The target is a MarR-family DNA-binding transcriptional regulator from Rhodobacterales.

Its sequence is: MMMTKEHIHRIHRLAHREWTAAARKLDLSFNEFEYLSAVQAEEDRMRIEDAHGQHLQDIVATLGVTKASASTMIAKLEGRGLVTRFQCQVDARAQHIVLTDAGRALMAQGEAVYERVAARLNSTNE

The starting design is a 63-residue minibinder: SMSREERIARVLKRLMELAKENGDDEAFYYYSFLYRMIVRSGHFNLLTDEDIEYLEEVAREME

Backbone model:
Amino acid sequence: MMMTKEHIHRIHRLAHREWTAAARKLDLSFNEFEYLSAVQAEEDRMRIEDAHGQHLQDIVATLGVTKASASTMIAKLEGRGLVTRFQCQVDARAQHIVLTDAGRALMAQGEAVYERVAARLNSTNE
Amino acid sequence: SMSREERIARVLKRLMELAKENGDDEAFYYYSFLYRMIVRSGHFNLLTDEDIEYLEEVAREME
Repeated sequence: MMMTKEHIHRIHRLAHREWTAAARKLDLSFNEFEYLSAVQAEEDRMRIEDAHGQHLQDIVATLGVTKASASTMIAKLEGRGLVTRFQCQVDARAQHIVLTDAGRALMAQGEAVYERVAARLNSTNE
Repeated sequence: SMSREERIARVLKRLMELAKENGDDEAFYYYSFLYRMIVRSGHFNLLTDEDIEYLEEVAREME
């Protein structure tokens, strides 16, 4: 009888390994992909009603990371041209963080890699 | 009458929320990764029914 806890850990480990291998050509880590996905989700949500916002703080809340880690990663993604910032007109302490066209394109490719990785996991589990 | 897919999505999302509330960054990333690989990609068959029950029990223990 396989221990259920160990079965779940095996899925996680294999998926992470396969993602890393498949994503090498994209130069996009899973952590970077998660941040891009969070930026898009917050951008979509805030577009409707946001007269102000601490977009970094919302990403922090969504991902459950430290503010320092999120700030470092957002700066890295901005330096890569994948995200950009706009000053909030309502709250000068806040900046809106949005995907650039390049960021959207790369995230879409990351989605395709993610699906191929999941498919490989299904075929190798047998 | 929750579908199997909805049940999986609900429990993984709940585990992420609880990990965040508990300040457990490692658990949060762990469950977030599983959510993305299973729910977002639509590969619900990676989990057995026993896996789902185990995850629901872990969530109850974390509350």

The site is mostly helical, taking in target residues from T4 to W19, F30 to Q40, L63 to V65 and M107 to N122. The binder meets it chiefly through helix 2. None of these binders has been made or assayed, so all structures and binding effects are predictions. Each trial modifies the best design so far, called the parent sequence, and is compared with it. Substitutions always refer to the binder.

Trial 1 makes F33Y in helix 2, where the phenylalanine lies against target H12, A15, H16 and F30. The variant is expected to be a much weaker binder and is dropped. It cannot be placed reliably on the target, so there are no new contacts to inspect. Possibly the added hydroxyl has no room.

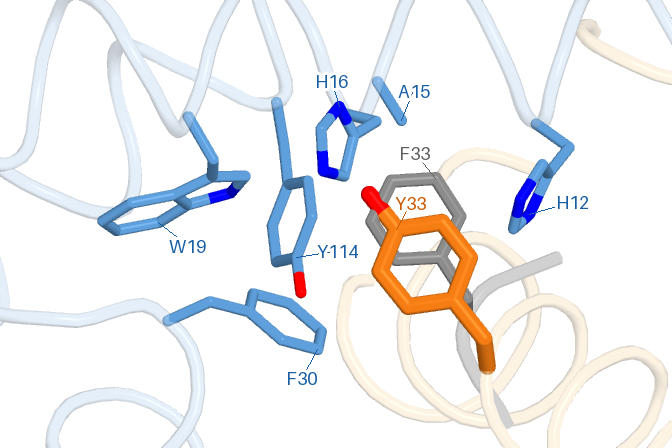
F33Y near target H12, H16 and F30, with the old side chain gray, the new one orange and target residues blue. Throughout, dashed lines are the polar contacts of just the one model drawn; only those that persist from model to model count as bonds in the text.

Trial 2 makes S41T in helix 2, at a serine touching target Y114. A much stronger binder is expected, and T41 enters the parent sequence. Threonine contacts target E115 and A118 as well as Y114, so its extra methyl group probably fills space against that helix.

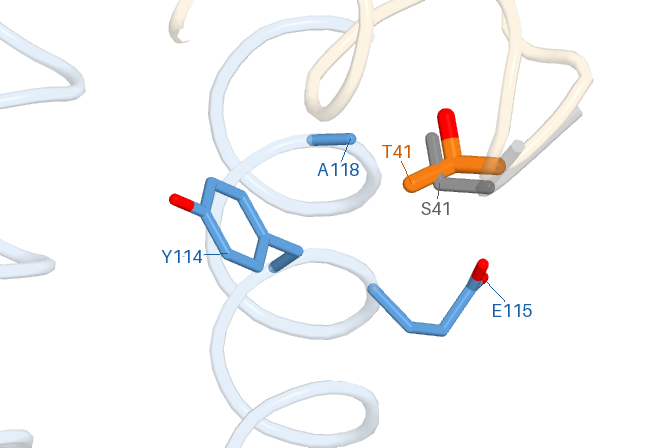
S41T beside target Y114, E115 and A118.

Trial 3 combines K20R in helix 1 with M37I in helix 2. The lysine touches target G64, and the methionine target A15, Y114, V117 and A118. The result is expected to be a stronger binder, and both substitutions stay. Arginine adds a hydrogen bond to the backbone of target L63, while isoleucine keeps all of methionine's contacts except A118. Either the new bond or the less flexible hydrophobic side chain could be responsible.

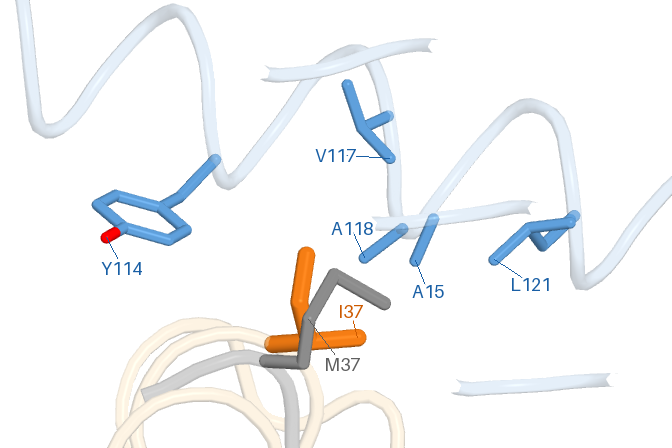
M37I among target A15, Y114, V117 and A118.

Trial 4 makes L46M in the loop after helix 2, where leucine rests on target L121 and N122. Predicted binding is about the same, so leucine remains. Methionine reaches target I11 and A118 but leaves L121, apparently an even exchange of hydrophobic contacts.

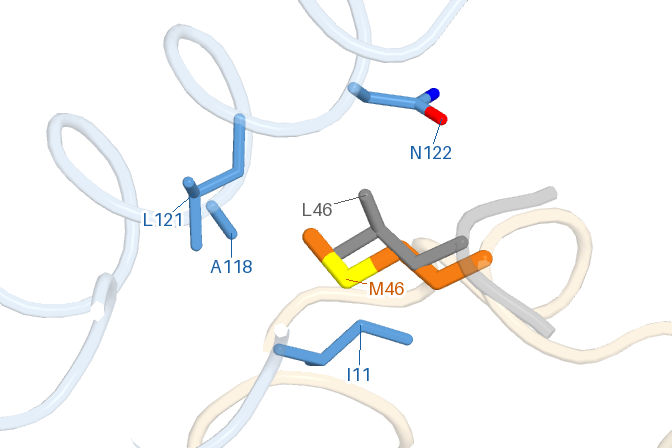
L46M with target I11, A118, L121 and N122.

Trial 5 repeats L46M and adds R36K in helix 2. The arginine touches target F33 and Y114, forms a salt bridge with E34 and hydrogen-bonds to S37. This pair is expected to give a weaker binder and is discarded. Lysine keeps the salt bridge but loses the bond to S37, and methionine again reaches target I11. Since L46M alone is neutral, the likely cost is losing arginine's guanidinium group, which can engage several partners at once.

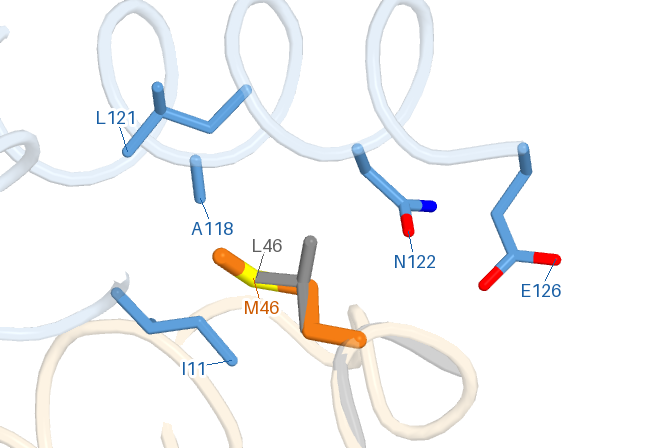
L46M near target I11, L121 and N122.

Trial 6 makes F28Y and F33H in helix 2. Binder F28 has no consistent partner in the parent sequence, whereas binder F33 touches target H12, A15, H16, W19, F30 and Y114. The design is expected to be a stronger binder and becomes the parent sequence. The tyrosine hydrogen-bonds to target E34, and the histidine to target Y114. Both rings now offer a polar group to a polar neighbor, which plausibly helps, though their contributions cannot be separated.

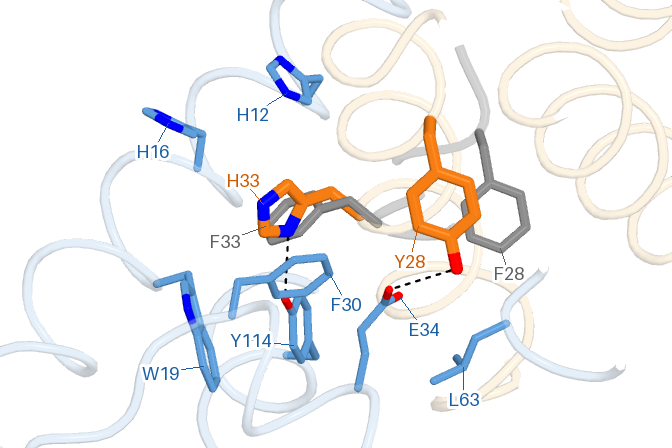
F28Y and F33H with target H12, W19, F30, E34 and Y114.

Trial 7 makes I37V, shortening a side chain that touches target I11, A15, Y114, V117 and A118. The expectation is a stronger binder, and valine is carried forward. It retains only Y114, V117 and A118, and binder R36 loses its salt bridge to target E34. These losses do not explain the gain, although a smaller residue may let the helices settle together more easily.

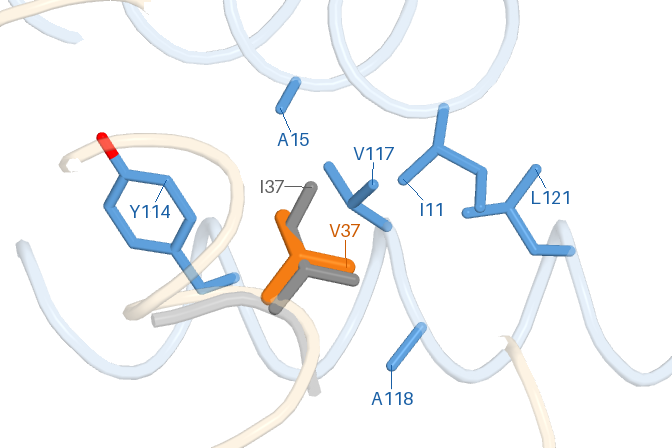
I37V among target I11, A15, Y114, V117 and A118.

Trial 8 pairs H33F with T41G. The histidine sits among the target's aromatic rings and bonds to Y114, while the threonine touches target Y114, E115 and A118. A much weaker binder is expected, and neither is kept. Phenylalanine still packs but cannot make the hydrogen bond, and glycine makes no lasting contact. Glycine also tends to destabilize helices, so both substitutions may contribute.

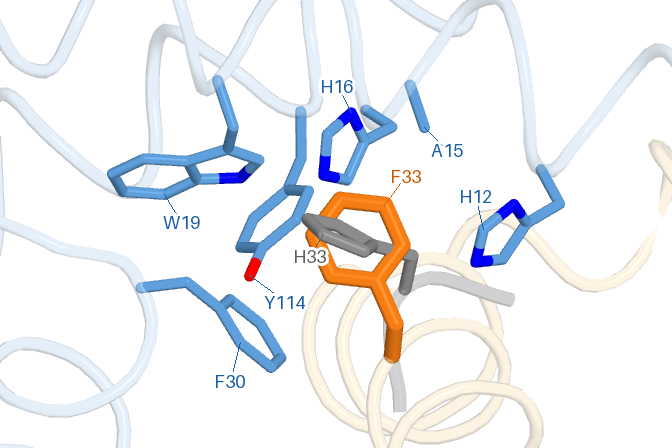
H33F with target H12, H16, W19, F30 and Y114.

Trial 9 introduces R20I and L46Y. The arginine bonds to the backbone of target L63, and the leucine touches target A118 and L121. This variant is expected to be a weaker binder, so the parent sequence stands. Isoleucine touches target G64 without a hydrogen bond, tyrosine bonds to target H7, and binder H33 loses contact with target H12 and H16. The missing backbone bond or a shift caused by the larger ring may outweigh the new contacts.

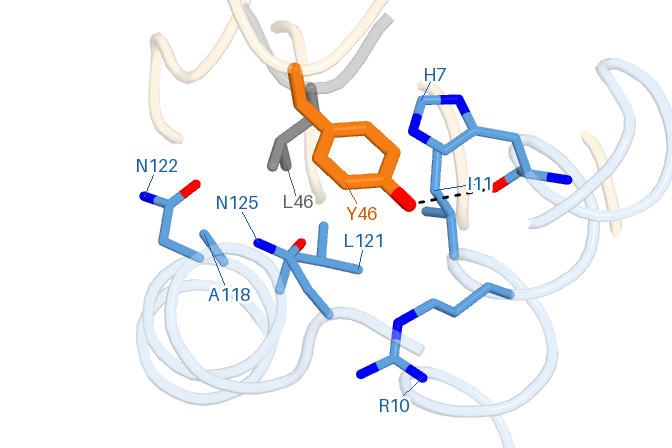
L46Y near target H7, I11 and L121.

Trial 10 makes H43I in the loop, where histidine touches target A118 and hydrogen-bonds to N122. Little change in binding is expected, and histidine stays. Isoleucine packs against both residues, perhaps compensating for the lost bond.

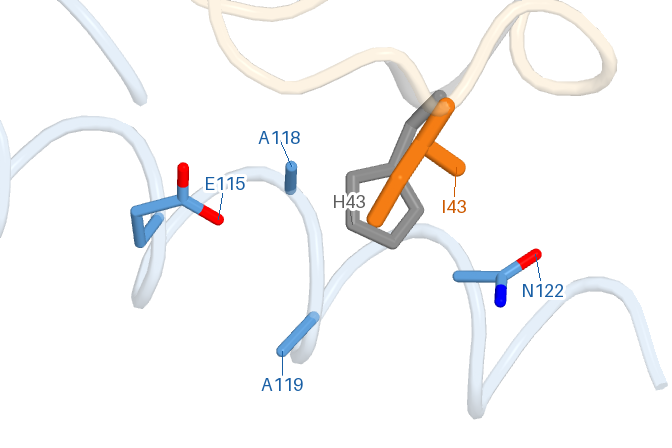
H43I beside target A118 and N122.

Trial 11 combines Y29S in helix 2 with E50N in helix 3. The tyrosine rests on target F30, and the glutamate only grazes target T4. The design is expected to bind about as well and is not adopted. Serine makes marginal contact with F30, as does asparagine with T4, suggesting that neither original side chain contributes much.

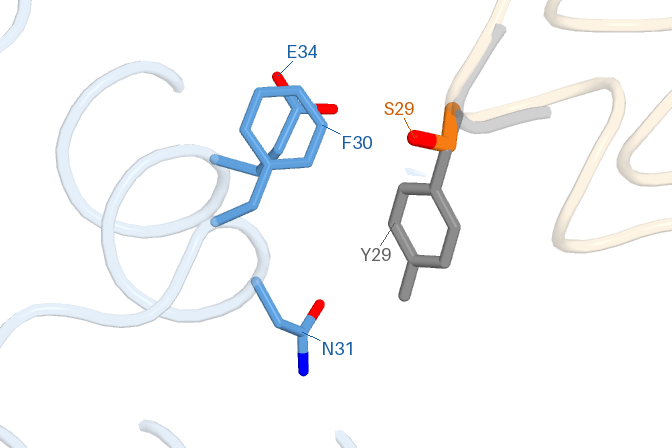
Y29S near target F30, N31 and E34.

Trial 12 makes V37W, where valine meets target Y114, V117 and A118. It is expected to produce a much weaker binder and is rejected. Tryptophan reaches target A15 and W19, but binder Y28 and S32 lose their hydrogen bonds to target E34. The bulky ring probably displaces helix 2, consistent with the earlier preference for valine over isoleucine.

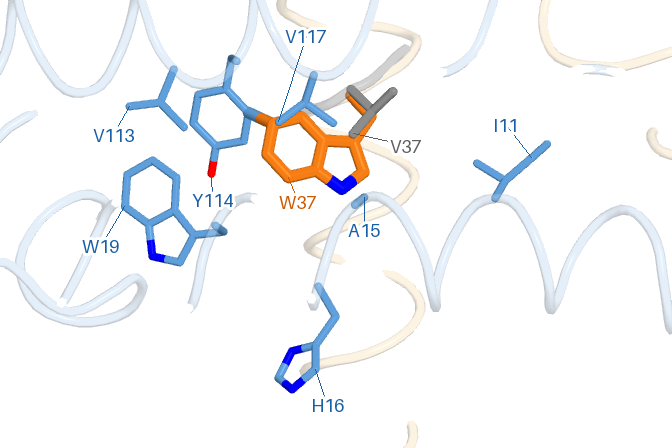
V37W among target A15, W19, Y114 and V117.

Trial 13 makes H43K, again replacing the histidine beside target A118 and N122. Predicted binding hardly moves, and the parent sequence is retained. Lysine keeps only the A118 contact, so this position's bond to N122 appears dispensable.

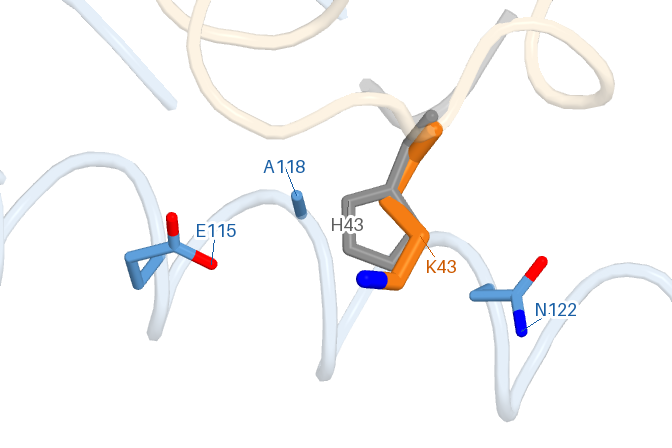
H43K with target E115, A118 and N122.

Trial 14 makes Y29Q, removing the ring that lies on target F30. A comparable binder is expected, and tyrosine remains. Glutamine also touches F30, which suggests that this contact needs no aromatic ring.

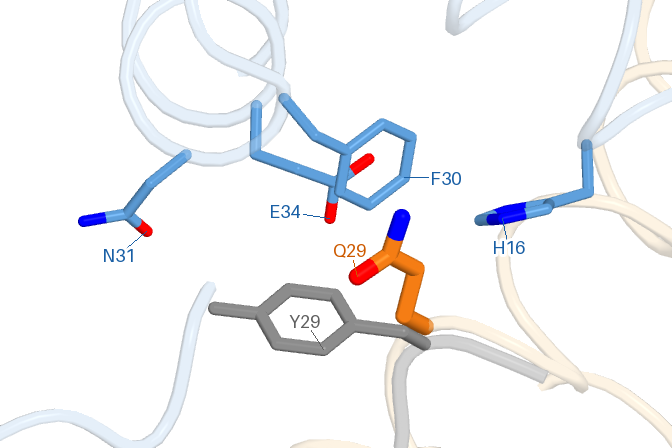
Y29Q near target H16, F30, N31 and E34.

Trial 15 makes Y30L and H33Q in helix 2. The tyrosine touches target I8, H9 and H12 and bonds to H9, while the histidine touches target H12, H16, W19 and F30 and bonds to Y114. Binding is expected to be similar, and neither substitution is taken up. Leucine retains only H12, but glutamine preserves the Y114 bond and adds one to the backbone of target A15. Binder Y29 also bonds to target H16, so polar gains may offset lost packing.

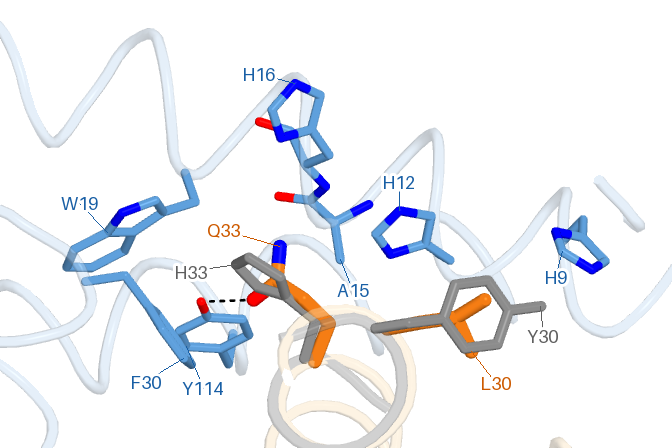
Y30L and H33Q with target H9, H12, A15 and Y114.

Trial 16 pairs N45I in the loop with E50Y. The asparagine hydrogen-bonds to target N122, and the glutamate brushes target T4. The variant is expected to be a much weaker binder and is set aside. Isoleucine scarcely reaches N122, tyrosine finds no stable partner, and binder S32 and H33 lose their bonds to target E34 and Y114, respectively. Position 50 has already tolerated asparagine, so N45I is the likelier cause, though it is not isolated.

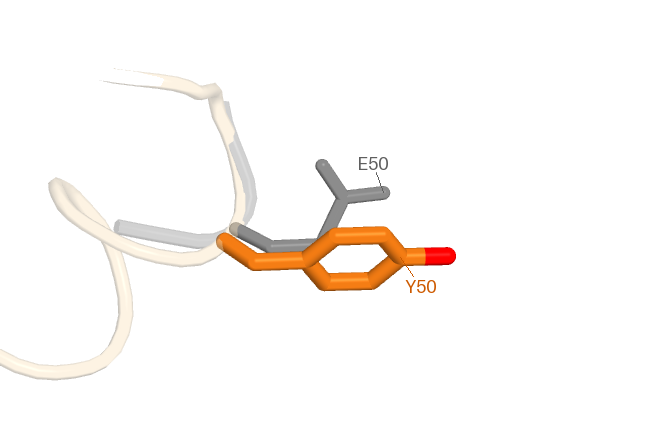
E50Y with the old binder laid onto the new pose and no target residue near enough to draw.

Trial 17 makes E50R, reversing the charge of the glutamate that skims target T4. No appreciable change in binding is expected, and glutamate stays. Arginine is just as peripheral, which probably explains why the charge matters little.

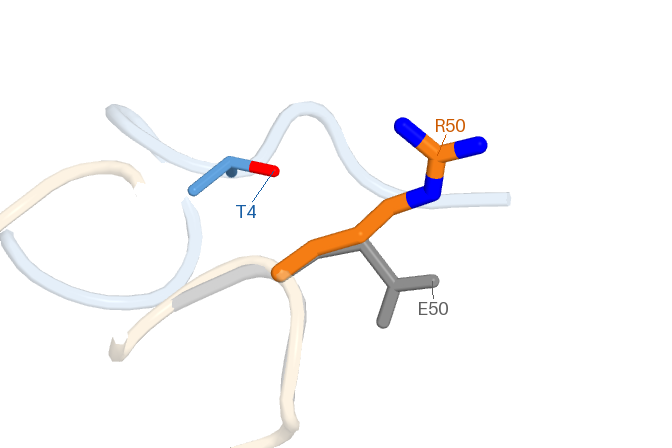
E50R beside target T4.

The best design overall comes from trial 7 and carries K20R, F28Y, F33H, M37V and S41T. It is expected to be a much stronger binder than the starting design, and its interface is modelled with confidence.

Its sequence is: SMSREERIARVLKRLMELARENGDDEAYYYYSHLYRVIVRTGHFNLLTDEDIEYLEEVAREME

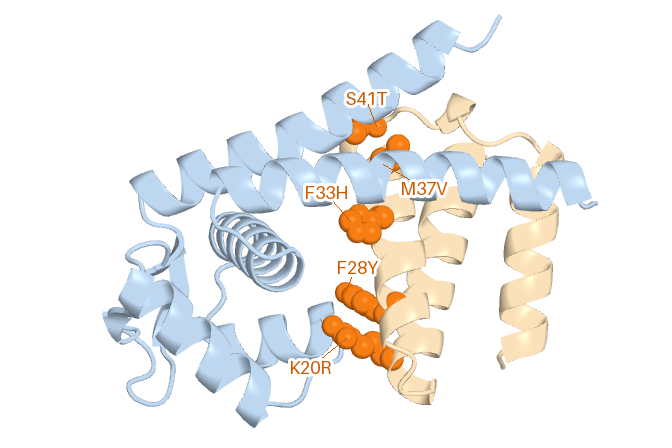
The final complex, with the target pale blue, the binder pale orange and side chains that differ from the start as orange spheres.

The predictions favor an interface carried by binder helix 2. The clearest preferences are for small, branched side chains, valine at 37 and threonine at 41, against target Y114 and A118. Arginine appears preferable to lysine at 36, where it reaches target S37. Binder position 33 suits a polar residue that bonds to target Y114, either histidine or possibly glutamine. Binder Y28 and R20 supply bonds to target E34 and the L63 backbone, although these two, like H33, gain their support from paired substitutions. Binder L34, D51, Y54 and L55 cover target I8 but are never varied.

In the binder's loop, the predictions favor keeping N45 beside target N122 and leucine or methionine at 46, while binder positions 29, 43 and 50 accept several kinds of side chain. They argue against tyrosine at 33 and tryptophan at 37 and, less certainly, against glycine at 41, tyrosine at 46 and isoleucine at 20 or 45.